# Substitutions in a minibinder against PasT (RatA)

The target was the ribosome association toxin PasT (RatA) of the RatAB toxin-antitoxin module, from Gammaproteobacteria.

Target sequence: MSTHIQRSALLPYPASALYALVNDVDRYPEFLPWCSSAQILEQDEGLMRAGLTVAKGGLSQQFTTRNTLVPDESITMDLEKGPFKQLHGVWTFKALGDKACKISLDLSFEYDSAIVRATLGPLFNQAANTMVDAFCQRARALYG

Starting binder sequence: NRRKLTEAEIEKELRLISKGVKQEIKEHPGEEVYFFDQKGNLVKGHDNEEVLEEFMEVYIKHLQ

Predicted structure:
């Protein structure tokens, strides 16, 4: 059974600013309450590998994504390591003129097992459902 | 560096944004979108034309 999240927001900031915000993985723990650590494992043009730890209360789980980057336009995330049979997500950044943007997240994942779903599902589902909200709030904090 | 926009530049941006949002409504009819209202709350729109009007009001203040 897969979980699928699709969320969009209209924000008064350029696509480049919002792309940079989402791609700045090292700073995720500053504003994502479910993210206890995040690091860029490897980065070159068009590709970034990221390791994130999702945690709340006594629960904690790390996973790794391989991200395909189209600057200022999209970030595609594919699972590399984690408690999922599959995980795939796409952030898109659609410029609305020079100073506004529609951001969208299309995220799909399936847990490895029913046990993983029962134990980690509340944590990961909450993280997925609140992700766009958190980035919108961060954008306002950084950009005004 | 952010600098003040002229009235002509603001008008141009408003036209571009209106066109862009209307195109997104056409391509994704009925999509729920989040945006910040005039009080600064993140809210969800149910009607894209109403969302466009409210977003434009907030956006004008942001450009100034």
């Amino acid at each position: 059974m897969s979980t699928h999240i699709q969320r969009s927001a209209l924000l008064p900031y350029p696509a480049s600013a919002l792309y940079a915000l989402v791609n700045d993985v090292d700073r995720y723990p500053e504003f994502l309450p479910w993210c206890s650590s995040a690091q860029i494992l490897e980065q070159d043009e068009g590709l970034m590998r990221a390791g994130l730890t999702v945690a709340k209360g006594g629960l904690s789980q790390q996973f790794t994504t391989r991200n395909t980057l189209v600057p200022d336009e999209s970030i595609t995330m594919d699972l590399e390591k984690g408690p999922f049979k599959q995980l795939h997500g796409v952030w898109t950044f659609k410029a609305l003129g020079d100073k506004a943007c529609k951001i969208s997240l299309d995220l799909s994942f399936e847990y490895d097992s029913a046990i993983v779903r029962a134990t980690l599902g509340p944590l990961f589902n909450q993280a997925a459902n609140t992700m766009v909200d958190a980035f919108c709030q961060r954008a306002r904090a950084l950009y005004g | 560096n952010r600098r003040k926009l002229t009235e002509a530049e603001i008008e141009k941006e408003l036209r571009l944004i209106s066109k862009g949002v209307k195109q997104e409504i056409k391509e994704h009819p009925g999509e729920e979108v989040y945006f910040f209202d005039q009080k600064g709350n993140l809210v969800k729109g149910h009607d894209n034309e109403e969302v466009l009007e409210e977003f434009m009001e907030v956006y004008i203040k942001h450009l100034q």

All structures and outcomes were computed, and none was measured experimentally.

## Around the target's L10

F35L, applied to the starting binder, yielded a variant with equivalent predicted binding. Phenylalanine, on the binder's first strand, only grazed the target's L10, and leucine did the same, so the ring apparently contributed little to the interface. The binder's F55 also picked up the target's A100, but the starting design remained the baseline.

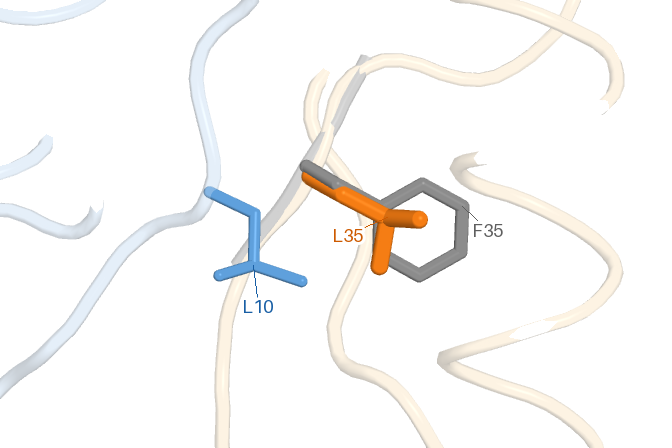
F35L beside the target's L10, with the old side chain in gray, the new one in orange and the target's residues in blue. These views use one predicted model apiece and draw its polar contacts as dashes; a bond that most other predictions lack is treated as absent in the text.

Modelling V51F suggested unchanged binding. On the binder's second helix, valine had hardly reached the target's L10, whereas phenylalanine rested against it. The binder's V33 gained the target's A9 while its F55 lost the target's L11, so gains and losses may have cancelled. Valine stayed.

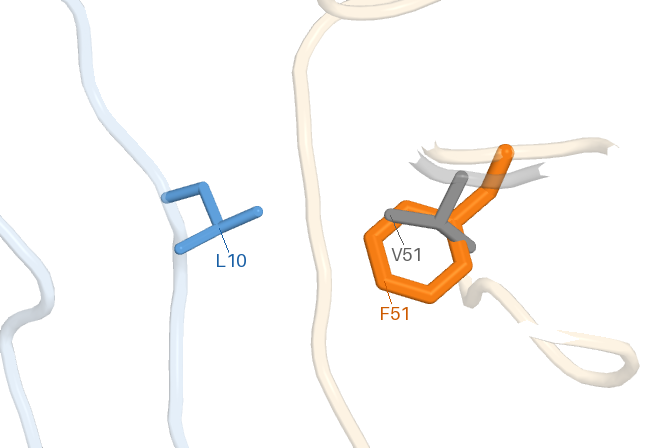
V51F next to the target's L10.

## The binder's strands and the target's helix

F36E seemed, in the prediction, to hurt binding and was dropped. From the binder's first strand, phenylalanine had bridged the target's strand residue L11 and its helix residues C136, Q137 and R140. Glutamate kept L11 and formed a salt bridge with R140, but the packing against the helix disappeared, as did the backbone hydrogen bond from the binder's G40 to R140. A charge pair was probably a poor exchange for a broad nonpolar ring.

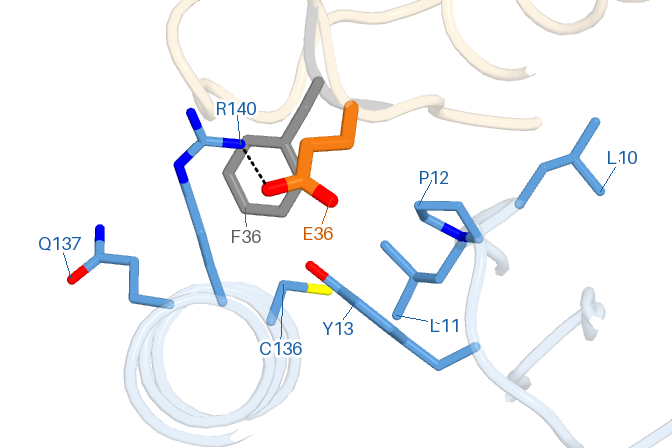
F36E among the target's L11, C136, Q137, R140 and nearby residues.

The L42M variant matched the baseline in predicted binding and was not kept. Leucine, on the binder's second strand, lay against the target's D133 and C136. The more flexible methionine retained only C136, while the binder's V33 gained the target's A9. Either hydrophobic side chain appeared adequate.

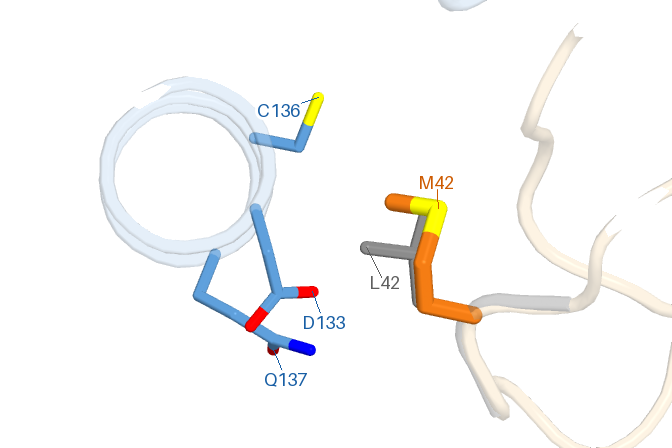
L42M opposite the target's D133, C136 and Q137.

Y34L yielded a binder predicted to be tighter, which became the baseline. This first-strand position paired with the target's strand through backbone hydrogen bonds to S8 and L10. Leucine preserved those bonds and the packing against the target's R7 and A9, and added D133 on its helix. The compact, branched side chain may have fitted better between strand and helix. Elsewhere, the binder's D47 gained a salt bridge to the target's K102, its F55 met the target's A100, and its V21 lost the target's L10, so the benefit need not have been wholly local.

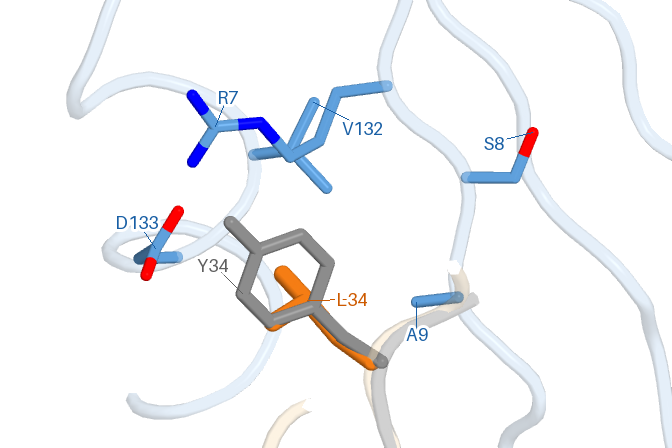
Y34L with the target's R7, S8, A9, V132 and D133.

## The target's S8 and K102, and the binder's outer surface

Modelling V33Q suggested poorer binding, so valine was retained. On the binder's first strand, it had sat against the target's S8; glutamine contacted the target's L10 instead, and the binder's D47 lost its salt bridge. Valine favors strand geometry, and a long polar replacement may have supported the adjacent backbone pairing less well.

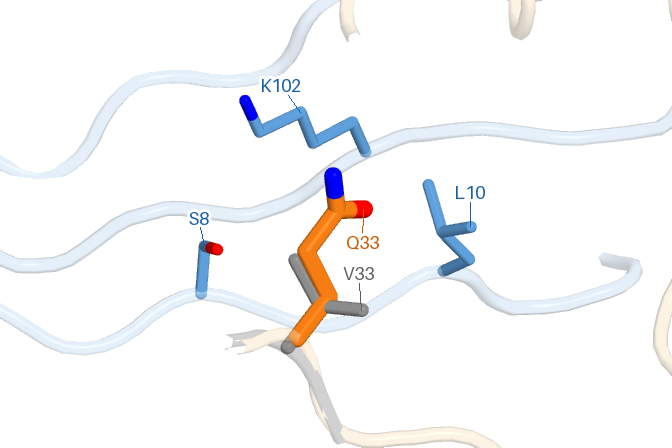
V33Q near the target's S8, L10 and K102.

D47L appeared to help predicted binding and joined Y34L in the baseline. Aspartate, on the binder's second strand, had formed the salt bridge with the target's K102, whereas leucine merely brushed that lysine and the target's L10. The contacts did not explain the gain. Possibly a charge beside this partly nonpolar surface cost more in lost hydration than the salt bridge repaid.

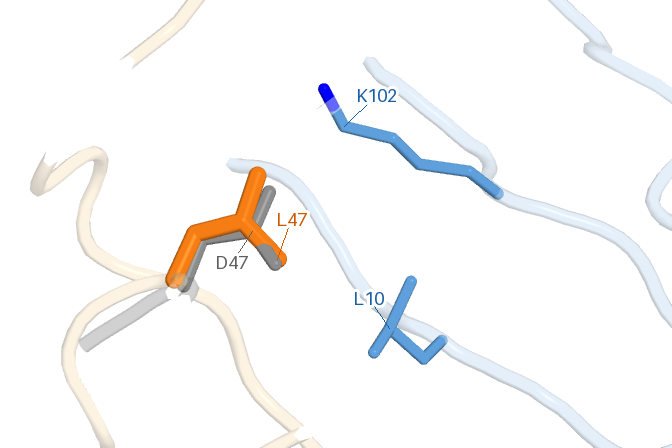
D47L beside the target's L10 and K102.

Set against this baseline, E31Q came out level in predicted binding and was not adopted. The first-strand glutamate had hydrogen-bonded to the target's Q6 and S8 and made a salt bridge with its K102. Glutamine lost Q6 but hydrogen-bonded to both S8 and K102, suggesting that a neutral polar group could do the job.

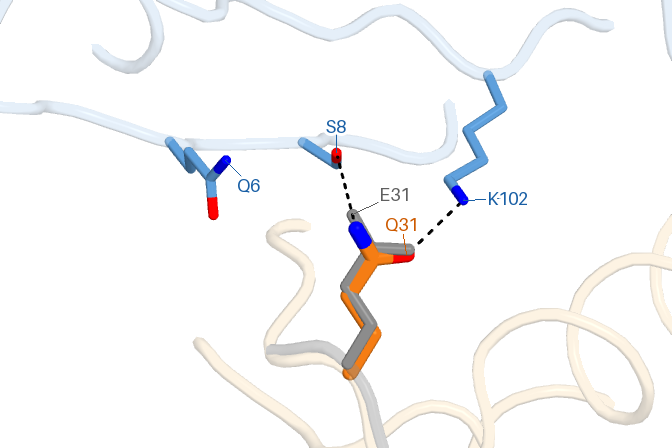
E31Q facing the target's Q6, S8 and K102.

E53K yielded a binder computed to be equivalent to the baseline, which stood. Neither side chain at this second-helix position made a lasting contact with the target, which probably explained why even a charge reversal mattered so little.

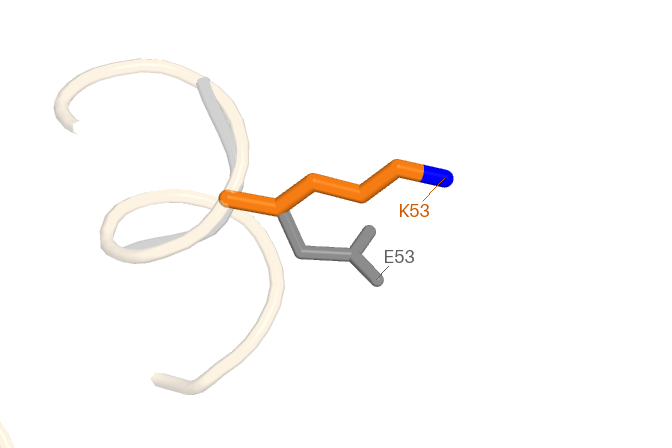
E53K on the binder, with no target residue near enough to be drawn.

The calculation for E31M pointed to poorer binding, and glutamate stayed. Methionine only skimmed the target's S8 and K102, replacing neither the hydrogen bonds nor the salt bridge. Read alongside E31Q, this implied that the position could spare its charge but needed a good hydrogen-bonding group.

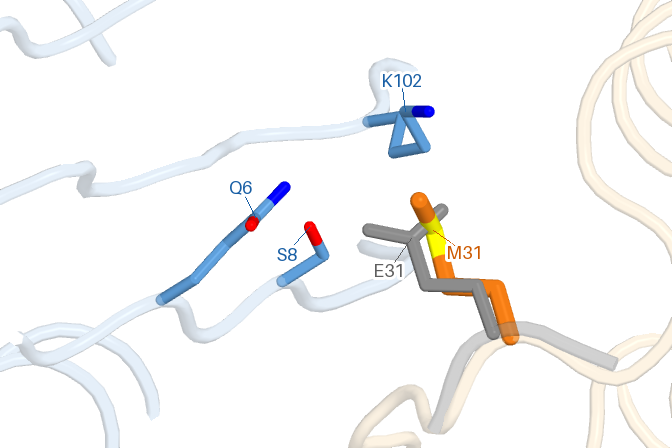
E31M facing the target's Q6, S8 and K102.

E32S looked neutral for predicted binding and was left out. Both glutamate and serine made only marginal contact with the target's S8. Neighboring side chains on a strand point to opposite faces, which may explain why this position did so much less than the binder's E31.

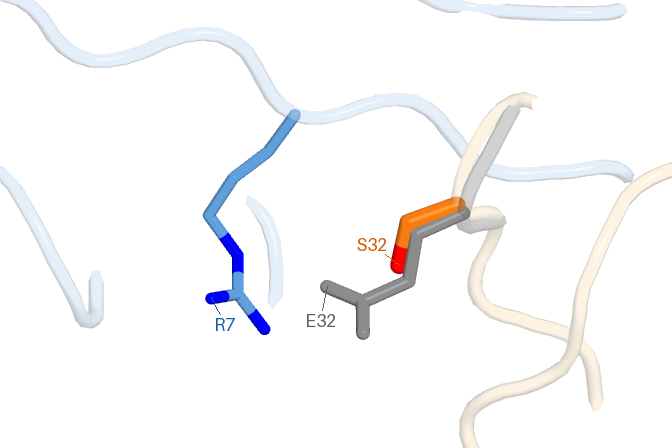
E32S near the target's R7.

## The binder's helices and the target's loops

I17A outperformed the baseline in predicted binding and was carried forward. Isoleucine, on the binder's first helix, had pressed against the target's L96 and A100, which flank a loop. Alanine scarcely reached L96, and the binder's F55 also lost A100. These losses did not account for the improvement, although alanine's strong helical preference or its smaller bulk might have let the helix settle more comfortably.

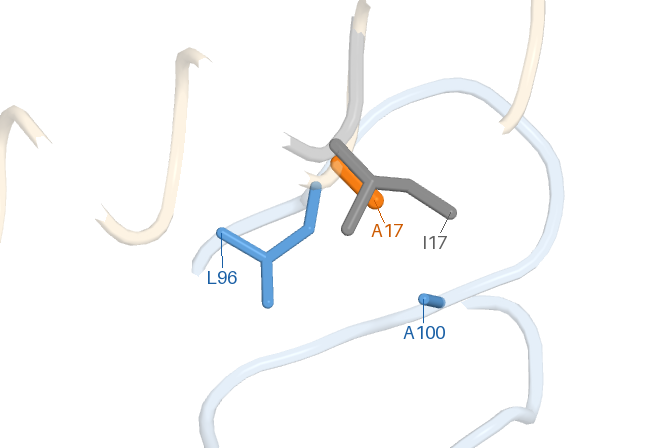
I17A beside the target's L96 and A100.

H62N, applied to the new baseline, gave about the same predicted binding and was not kept. Histidine, on the binder's second helix, had contacted the target's P12 and Y13 and hydrogen-bonded to the P12 backbone. Asparagine retained only the P12 packing, and the binder's E13 lost its bond to the backbone of the target's K99. Those interactions seemed dispensable in this setting.

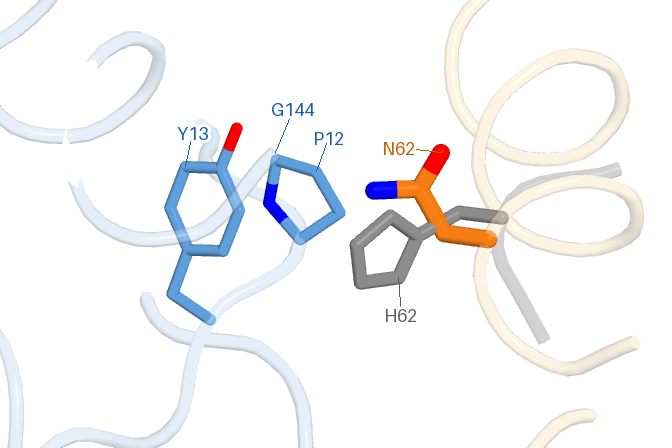
H62N with the target's P12, Y13 and G144.

Modelling Y59F indicated no change in binding, and tyrosine remained. Either ring on the binder's second helix nestled against the target's P12, K99 and A100, so the hydroxyl probably added little. The binder's F55 regained the target's A100 without evident benefit.

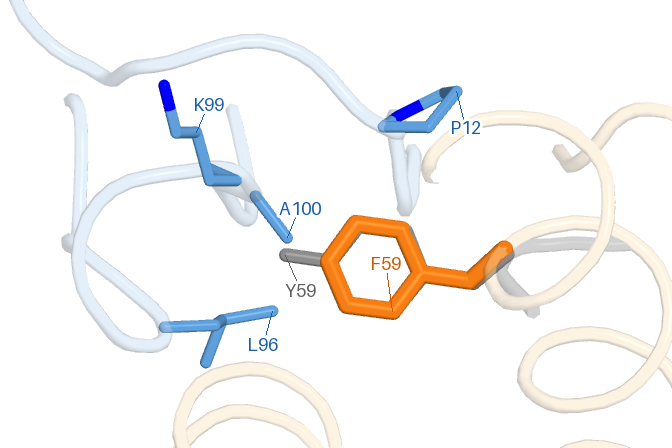
Y59F among the target's P12, L96, K99 and A100.

E13Q seemed to make no difference to predicted binding and was set aside. The first-helix glutamate lay against the target's D98 and K99 and hydrogen-bonded to their backbone, bringing its negative charge close to that of D98. Glutamine preserved these contacts, removed the like-charge pairing and added a hydrogen bond to D98. Perhaps the repulsion had been weak to begin with.

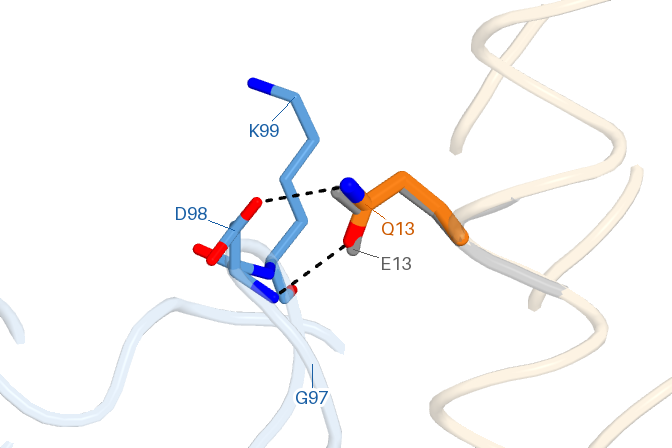
E13Q against the target's G97, D98 and K99.

## Beside the target's R140

G40E matched the baseline in computed binding, so glycine stayed. Both residues on the binder's second strand hydrogen-bonded through their backbone to the target's R140. Glutamate made no salt bridge with that arginine, so the added charge apparently went unused.

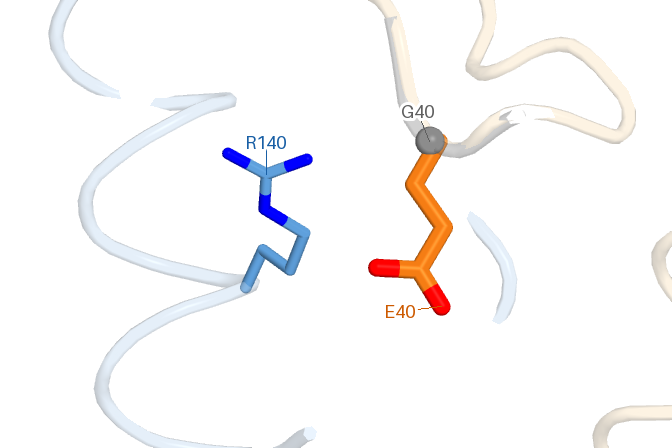
G40E next to the target's R140.

## The whole interface

The best design carried I17A, Y34L and D47L and was predicted to bind far better than the start, with a confidently modelled interface.

Final binder sequence: NRRKLTEAEIEKELRLASKGVKQEIKEHPGEEVLFFDQKGNLVKGHLNEEVLEEFMEVYIKHLQ

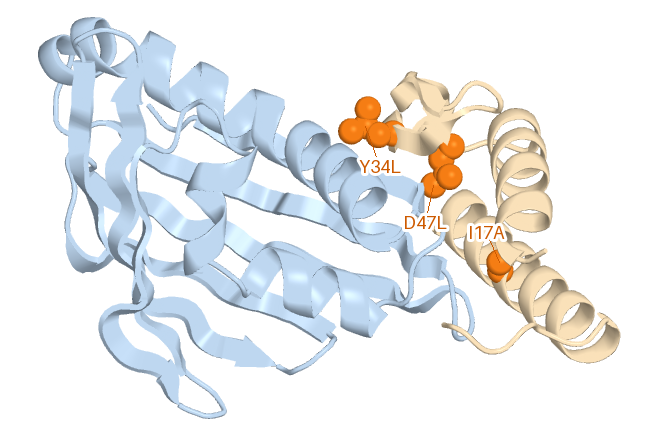
The final complex, with the target in pale blue, the binder in pale orange and the side chains that differ from the start as orange spheres.

The predictions favored a binder strand paired with the backbone of the target's S8 and L10. Along that binder strand, they preferred a hydrogen-bonding glutamate or glutamine at 31, valine over glutamine at 33, leucine over tyrosine at 34, and phenylalanine at 36 to span the target's L11 and its helix. Either leucine or methionine served at binder position 42. Around this core, they favored leucine over aspartate at 47 and a small alanine at 17, and accepted either aromatic ring tested at 59.

The changes to avoid, by these predictions, were a charge in place of the binder's F36 ring, a long polar side chain at 33, and a nonpolar one at 31. Extra contacts alone were a poor guide, since two of the retained substitutions gave up a salt bridge or packing and still improved predicted binding.